# A minibinder on the strands of a GIN domain

The target was a putative auto-transporter adhesin head GIN domain-containing protein from Imperialibacter, possibly a single domain of it.

Target sequence: MKTVLRHWSLMTFLAFGIAVQGCSIVDGPCEKGKGDIVRRDVDIEAFTGINMTMAGNVTIERGEALKVEIEGQPNILDLISTDVEDGQWTIYPRSCVSNHKDFSVFITLPELENITLTGSGSITTLDSFDDDVNVLLSGSGKITYAGQGEKANVALTGSGKVTFTGDFANITVAHSGSGSVLLSGATDLLKVNCSGSGGIDAYELAAAKAQVVNSGSGSSKVYVTEELEAVVSGSGSIFYRGDAVVDETDNGSGSIVNDN

Starting minibinder, 79 residues: MTEEERKKIAEKAKKKVEELVKENPGINPEMVLLVLRYRGLPIPYEMIDMSEYLKVPRSKEEKEKVKKIAEEIIEEVLK

Computed backbone of the complex, before any changes:
Amino acid sequence: MKTVLRHWSLMTFLAFGIAVQGCSIVDGPCEKGKGDIVRRDVDIEAFTGINMTMAGNVTIERGEALKVEIEGQPNILDLISTDVEDGQWTIYPRSCVSNHKDFSVFITLPELENITLTGSGSITTLDSFDDDVNVLLSGSGKITYAGQGEKANVALTGSGKVTFTGDFANITVAHSGSGSVLLSGATDLLKVNCSGSGGIDAYELAAAKAQVVNSGSGSSKVYVTEELEAVVSGSGSIFYRGDAVVDETDNGSGSIVNDN
Amino acid sequence: MTEEERKKIAEKAKKKVEELVKENPGINPEMVLLVLRYRGLPIPYEMIDMSEYLKVPRSKEEKEKVKKIAEEIIEEVLK
């Protein structure tokens, strides 16, 4: 009880003040952007995860020393949270904002383990990272990621686009939205669960083995060289290329199609 | 920096990227623009065609080539 109240109170207190009153959806106008766009250095703790929850564009470079810059109108920049919790930087304004010029974030960090986008902006990596990674898009924006490692988890629950390039021993993809997932690179094992109406295109991802379950109305495209287990239980289809041994289960009105 | 000044710099940078790509046919201009934007030039995100950016492998060699080109452009544009 006290711990839960302290946690909620900290978030409430951090958002407390005149800005909270100006952020009320029903009561008043949000903070409007003022002035010319400027770029500022941000003094922030080390993190390996990014949770972008507002409109804006995030660009990430790989480098040994942490560097963070934000760009936008000064009064909007003053509102951006720099709190890091459990190695995650959640990027949001401390009170509501409206009618502002472009907001951008520029990050250099050595390791990147988590990318979450809940807004309509973008997150783009400029470099290939060497870490196991979780990539989640639950908004209408775009994530562009490149890397390599042992495990990657990719989830799309919104209407946006995830473009994932990488060499991972295991790649797991969950798609329950209406957007698109594009995969390229190589993997030993690809697991796909598609339950939405959007599509997954992995024709440029060389998978030794794949397990593909399509229970939605979208399509899944895979390239598999050794073994494919394919299950259709919705109205969408699974398309495959490669010379894999295929175990098909077709329980829906969709199809499993050899697209060689 | 004013909106007018930002536009002027962005247009100058785009012209320079176009010139260098003609002389370097293996270089993806969208990757150069994205690096320029990261390095501090006021390149609007909308100026960058992300579908074209995806066509270039993000290898260590490609990254180094693009970074060297971006450094040259920054020096010239900000003169």
């Amino acid at each position: 009880m006290k711990t839960v109240l302290r946690h909620w109170s900290l978030m409430t207190f951090l958002a407390f003040g005149i800005a909270v009153q100006g952020c009320s959806i029903v009561d008043g106008p949000c903070e409007k952007g003022k002035g010319d766009i400027v770029r500022r250095d941000v003094d922030i703790e080390a993190f390996t995860g990014i949770n972008m929850t507002m409109a804006g564009n995030v660009t990430i470079e790989r480098g040994e020393a942490l560097k963070v810059e934000i760009e936008g109108q000064p009064n909007i920049l003053d509102l951006i949270s720099t709190d890091v919790e459990d190695g995650q930087w959640t990027i949001y304004p401390r009170s509501c904002v409206s009618n502002h010029k472009d907001f951008s974030v520029f990050i250099t960090l050595p390791e990147l383990e988590n990318i979450t986008l809940t807004g309509s902006g973008s997150i783009t990596t400029l470099d290939s990272f060497d870490d196991d990674v979780n990539v989640l898009l639950s908004g209408s924006g775009k994530i562009t990621y490149a890397g390599q490692g042992e495990k990657a988890n990719v989830a799309l629950t919104g209407s946006g686009k995830v473009t994932f390039t990488g060499d991972f021993a295991n790649i797991t993809v969950a798609h329950s939205g209406s957007g698109s997932v594009l995969l390229s690179g190589a993997t030993d094992l690809l697991k796909v669960n598609c339950s939405g109406s959007g599509g997954i295109d992995a024709y440029e991802l060389a998978a030794a083995k794949a397990q593909v379950v399509n229970s939605g109305s979208g399509s899944s495209k895979v390239y598999v060289t050794e073994e494919l287990e394919a299950v259709v239980s919705g109205s969408g289809s699974i398309f495959y290329r490669g010379d894999a041994v295929v175990d098909e289960t077709d329980n829906g009105s969709g199809s499993i199609v050899n697209d060689n | 920096m004013t909106e007018e000044e930002r536009k002027k710099i962005a247009e100058k940078a785009k012209k320079k990227v176009e010139e260098l790509v003609k002389e370097n046919p293996g270089i993806n201009p969208e990757m150069v623009l994205l690096v320029l934007r990261y390095r501090g030039l006021p390149i609007p995100y909308e100026m960058i065609d992300m579908s074209e950016y995806l066509k270039v492998p993000r290898s260590k060699e490609e990254k180094e080539k693009v970074k060297k080109i971006a450094e040259e452009i920054i020096e010239e544009v900000l003169k």

The site was a run of strands, rich in threonine, with loops at its edges. Binder helix 2 lay against target T59, E61, F106, T108 and L126, while helix 3 reached T124, T144 and T163. Helices 1 and 4 added salt bridges at the margins.

All structures here were computed, so every effect on binding is a prediction and not a measurement. Each step was made on the best design so far and compared with it.

## Helix 2 and the loop that follows

The first step was L34T, at a helix 2 leucine that rested against target L126. Predicted binding was essentially unchanged, and the starting design was retained. Threonine still reached L126, although binder Y53 lost its contacts with target T125 and T144. A smaller, more polar side chain seemed tolerable here without offering any advantage.

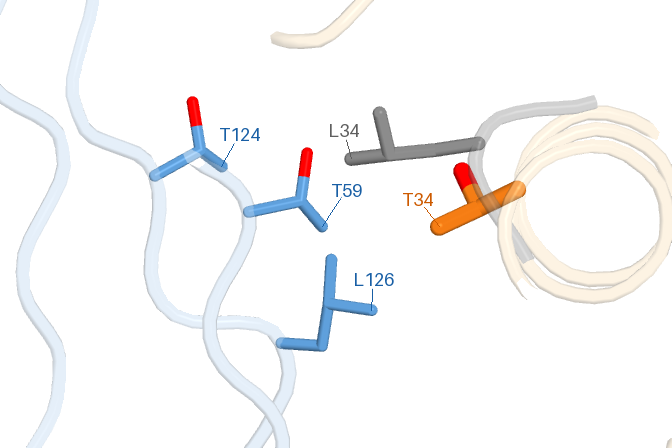
L34T near target T59, T124 and L126, with the old side chain in gray, the new one in orange and target residues in blue. Only one of the repeated predictions is pictured each time, with dashes for its possible hydrogen bonds; some don't hold up in repeat predictions, and the text doesn't count them.

L41K/E46K changed two positions in the loop after helix 2, where L41 had grazed target R39 and E46 had sat near the like charge of target D102. The pair was predicted to weaken binding and was dropped. The model could not place the variant reliably. A lysine might have suited D102, but the other might have been repelled by target R39, and the two effects could not be separated.

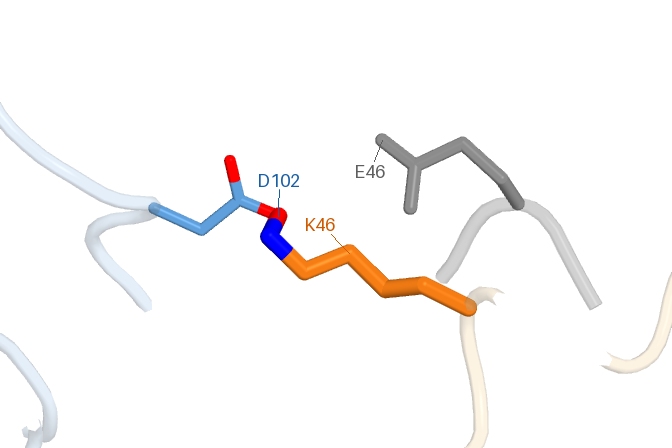
E46K beside target D102.

Next came R6Q/Y38E. R6, in helix 1, had leaned on target I37. Y38, in helix 2, had nestled among target T59, E61, F106, I107 and L126, hydrogen bonding to T108 and the I107 backbone, and through its own backbone to target R39. By the model, this variant was less likely to bind, and it was set aside. No dependable pose emerged. Exchanging an enclosed ring for an acid beside E61 was a plausible cause, though R6Q may have contributed.

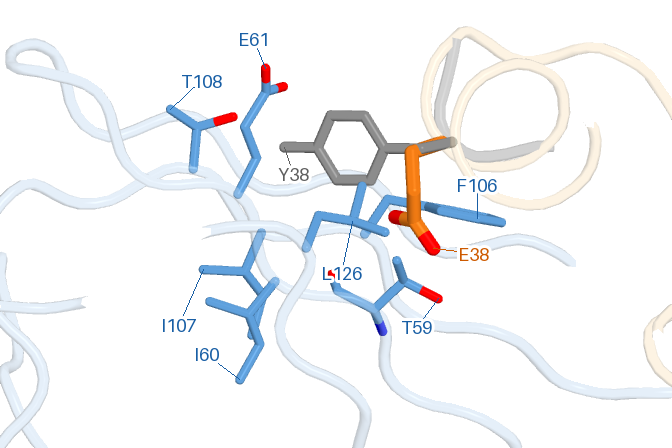
Y38E, laid onto the earlier design's pose, among target T59, I60, E61, F106, I107, T108 and L126.

L34I/G40A altered the leucine against target L126 and a loop glycine that only brushed target R39. The variant was predicted to bind more weakly and was not kept. Its placement was uncertain. Glycine allows backbone turns that alanine resists, so the end of helix 2 may have been strained, but neither replacement was tested alone.

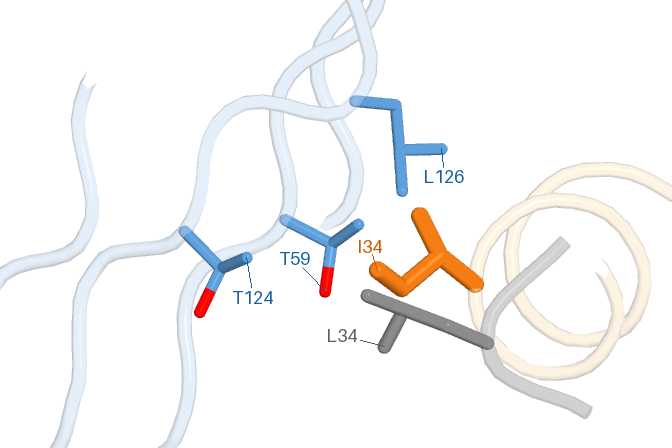
L34I, laid onto the earlier design's pose, near target T59, T124 and L126.

R39E reversed the charge of the binder's R39, a helix 2 residue that had formed a salt bridge with target E61. The model predicted weaker binding, so the arginine stayed. No convincing complex was found, probably because an attraction to E61 had become a repulsion.

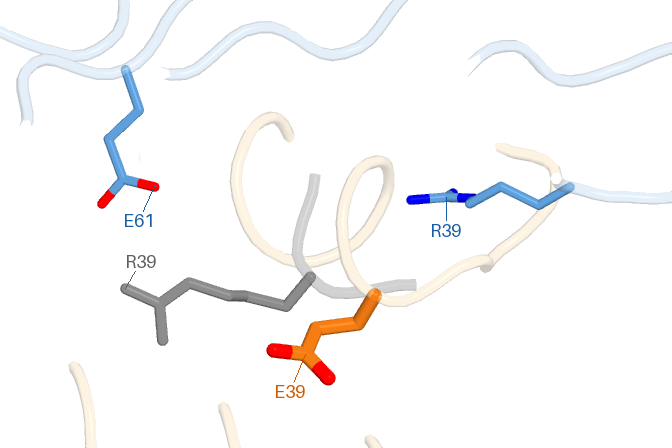
Binder R39E, laid onto the earlier design's pose, with target R39 and E61.

L41A shortened the loop leucine that lay at the fringe of target R39. This replacement was predicted to weaken binding and was discarded. The pose became uncertain, which so faint a contact did not explain. With both lysine and alanine variants faring poorly, the leucine may have been supporting the binder's own fold.

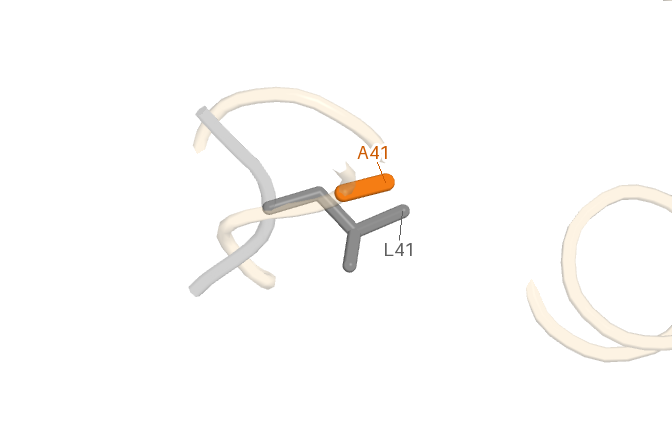
L41A, with no target residue close enough to be drawn.

## Helix 1

E3Y replaced a glutamate that had lain along target K101 and paired with its charge. The variant was less likely to bind, by the model, and the starting design remained the best so far. There was no trustworthy pose to inspect. Tyrosine can lie against a lysine but cannot form a salt bridge, so the lost charge probably mattered.

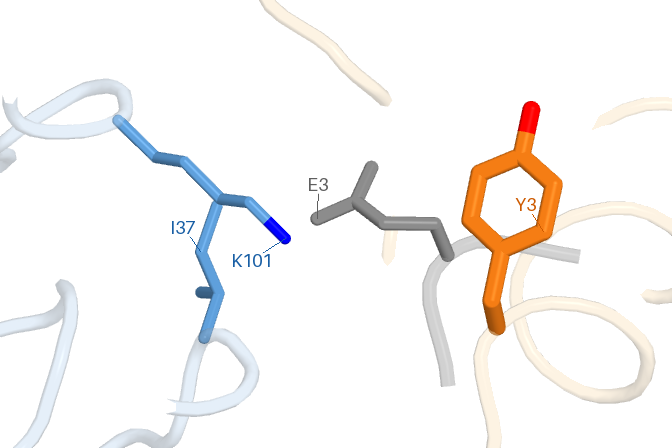
E3Y near target I37 and K101.

## Helix 3 and its neighbors

R58I fell in the loop after helix 3, where arginine had made only glancing contact with target S128 and T165. It was predicted to strengthen binding and became the best design so far. Isoleucine settled against target A146 and T165, and the pose shifted. Binder V35 now reached target L126, and Y53 reached T163 and L182. Meanwhile, binder E3 and L34 lost nonpolar contacts, and Y38 lost its hydrogen bond to the target I107 backbone. Isoleucine may have fitted this small patch better, though the benefit could equally have come from the shift.

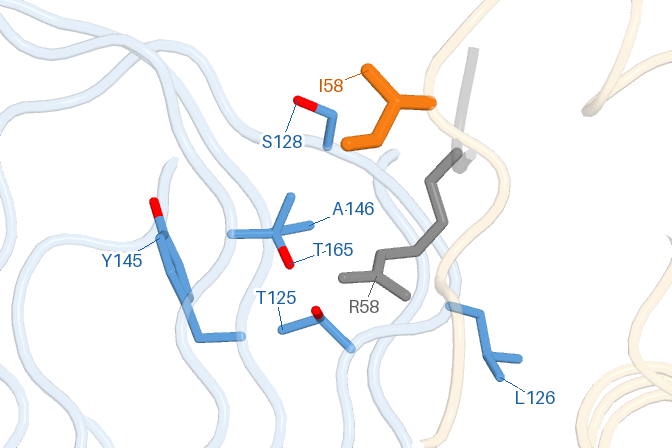
R58I among target T125, L126, S128, Y145, A146 and T165.

L54A trimmed a helix 3 leucine that, in this pose, pressed against target T144. The variant was predicted to bind much more tightly and was carried forward with R58I. Alanine only skimmed target T144, T163 and T165, but the binder moved again. E3, L34 and Y38 recovered the contacts they had just lost, while Y53 left target T163 and L182, and Y45 lost a hydrogen bond to target S122. The leucine had probably been too bulky for these threonines, keeping the rest of the binder from seating well.

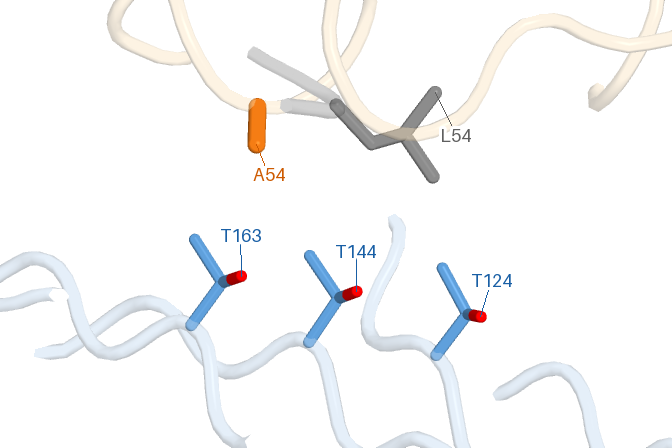
L54A facing target T124, T144 and T163.

Back on helix 2, L34Y replaced the leucine that was once more touching target L126. Predicted binding weakened sharply, and the leucine was kept. The model could no longer settle on a pose. Since the smaller threonine had been tolerated earlier, the likely problem was too little room for an aromatic ring.

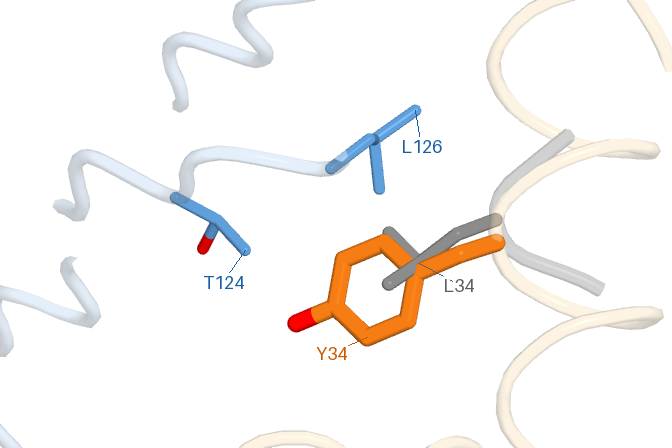
L34Y beside target T124 and L126.

M50R changed a helix 3 methionine that had stretched across target T124 and T144. The model made this variant far less likely to bind, and it went no further. Its position on the target was unresolved. Methionine can mold itself to threonine methyl groups, whereas arginine probably brought a charge into a spot with no acid to balance it.

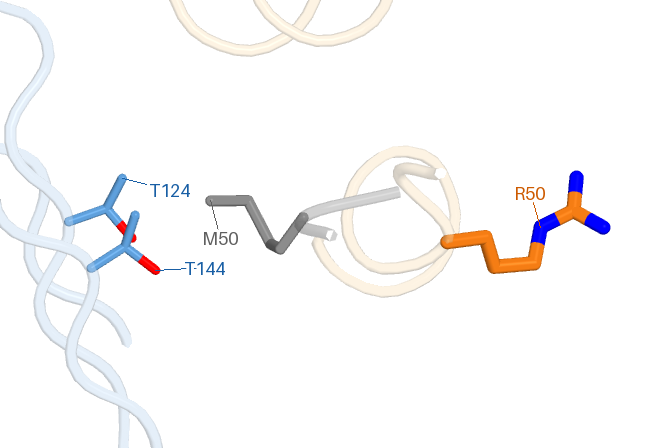
M50R, laid onto the earlier design's pose, over target T124 and T144.

A54H returned to the alanine that lightly touched target T144, T163 and T165. It was predicted to weaken binding greatly, so alanine remained. Histidine made only marginal contact with T163 and T165, gaining nothing for its bulk. Taken with the leucine result, this suggested that helix 3 needed a small side chain here.

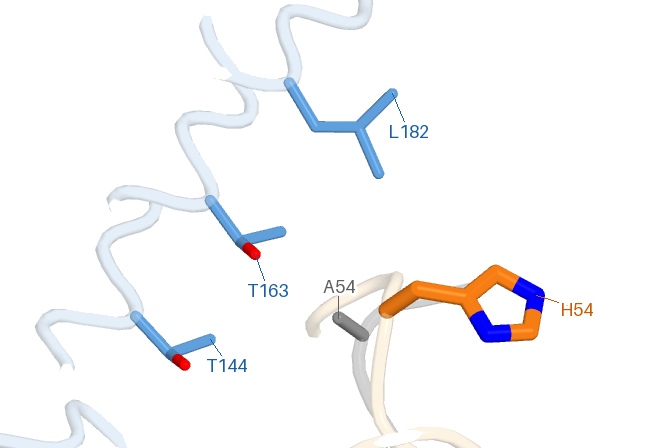
A54H near target T144, T163 and L182.

## The pocket beside F106

Y38H replaced the helix 2 tyrosine held among target T59, E61, F106, I107, T108 and L126. The variant was predicted to bind more tightly and joined L54A/R58I in the best design so far. Histidine kept those contacts, including the hydrogen bonds to T108 and the I107 backbone, and added a hydrogen bond to T59 and a contact with I60. Elsewhere, binder K63 gained a hydrogen bond to the target L126 backbone, while E3 lost nonpolar contact with target K101, and M50 with target T144. A compact ring with two nitrogens probably suited a pocket lined with both hydroxyls and nonpolar groups, offering a fit that glutamate would lack.

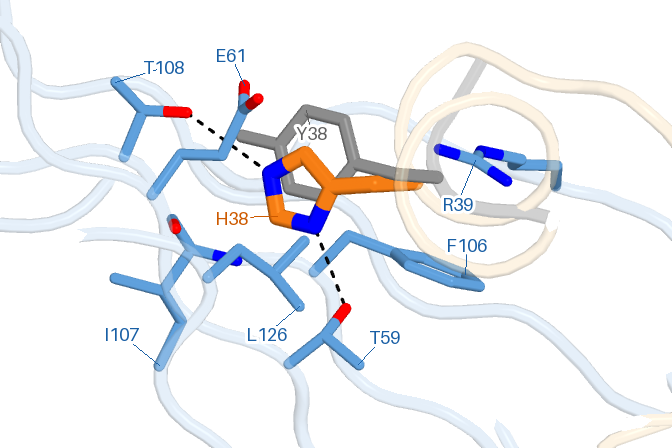
Y38H with target R39, T59, E61, F106, I107, T108 and L126.

## The rim of the site

L36I/S51D changed one residue in helix 2 and one in helix 3, neither of which had been in consistent contact with the target. Together they were predicted to strengthen binding, and both were carried forward. I36 still made no lasting contact, while D51 formed a salt bridge with target K161. That charge pair was the visible explanation, but an effect of I36 within the binder could not be excluded.

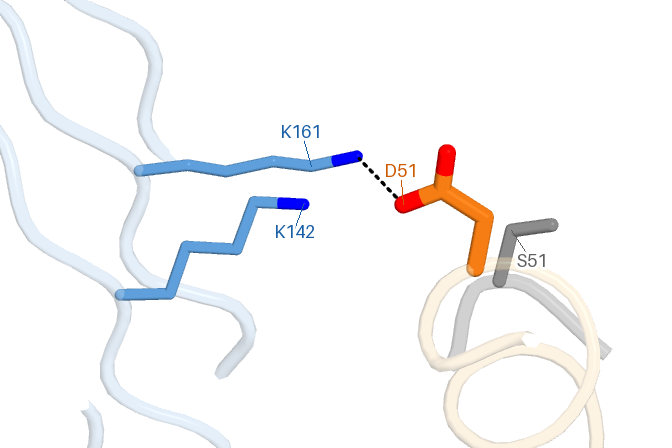
S51D near target K142 and K161.

I58K revisited the loop isoleucine, which by now lay against target L126 and D127. Predicted binding stayed about level, and isoleucine was retained. Lysine touched target A146 instead, perhaps using its hydrocarbon stem. Its acceptance argued that positive charge alone had not been the drawback of the original arginine.

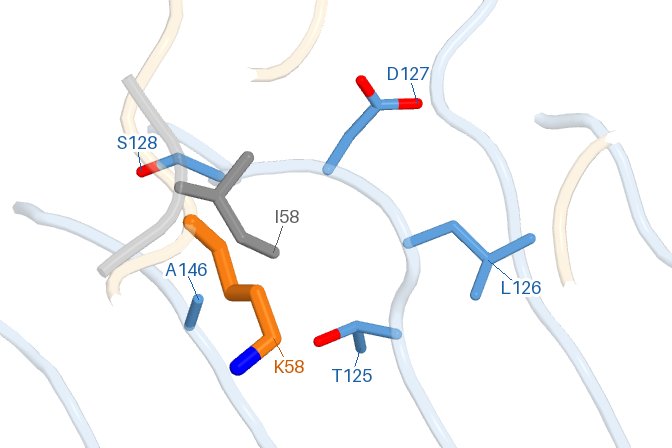
I58K among target T125, L126, D127, S128 and A146.

E46F replaced the loop glutamate that still sat near target D102. The model predicted no real change in binding, and the replacement was not adopted. Phenylalanine found no stable partner on the target. Removing the like charge brought no evident benefit, suggesting that any repulsion had been mild.

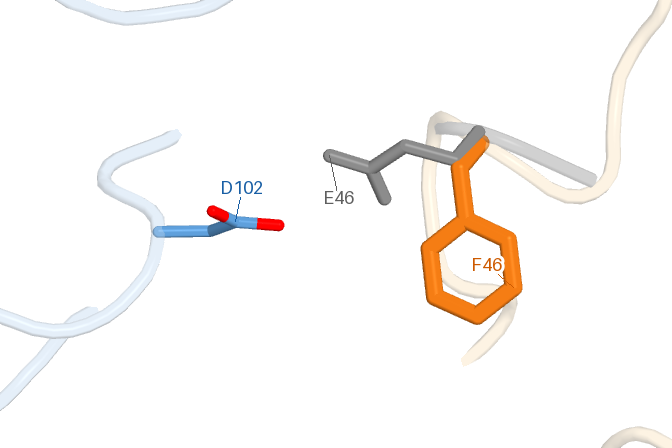
E46F near target D102.

## The resulting interface

The best design overall carried L36I/Y38H/S51D/L54A/R58I. It had a confidently modeled interface and was predicted to bind much more tightly than the starting design.

Final sequence: MTEEERKKIAEKAKKKVEELVKENPGINPEMVLLVIRHRGLPIPYEMIDMDEYAKVPISKEEKEKVKKIAEEIIEEVLK

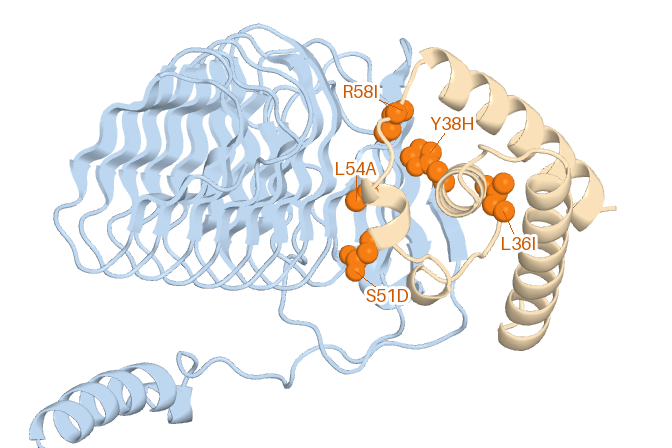
The final complex, with the target in pale blue, the binder in pale orange and the side chains that differ from the start as orange spheres.

The predictions favored an interface centered on helix 2. Binder position 38 did best as histidine, hydrogen bonding to target T59, T108 and the I107 backbone. Beside it, binder R37 lay against target F106, and binder R39 supplied a positive charge for target E61. Position 34 suited a modest side chain, leucine or threonine, against target L126.

Along the threonine-rich strands, the model favored methionine at binder position 50 and the small alanine at 54, with Y53 covering target T124 and T144. Position 58 accepted isoleucine or lysine. Around the rim, the favored design paired binder E3 with target K101, K63 with target E61 and D127, and D51 with target K161, although D51 was only tested alongside I36.

The predictions argued most strongly against bulk at binder positions 34 and 54 and arginine at 50. They also disfavored an acid at 39, giving up the acid at 3, and shortening L41, even though that leucine hardly met the target.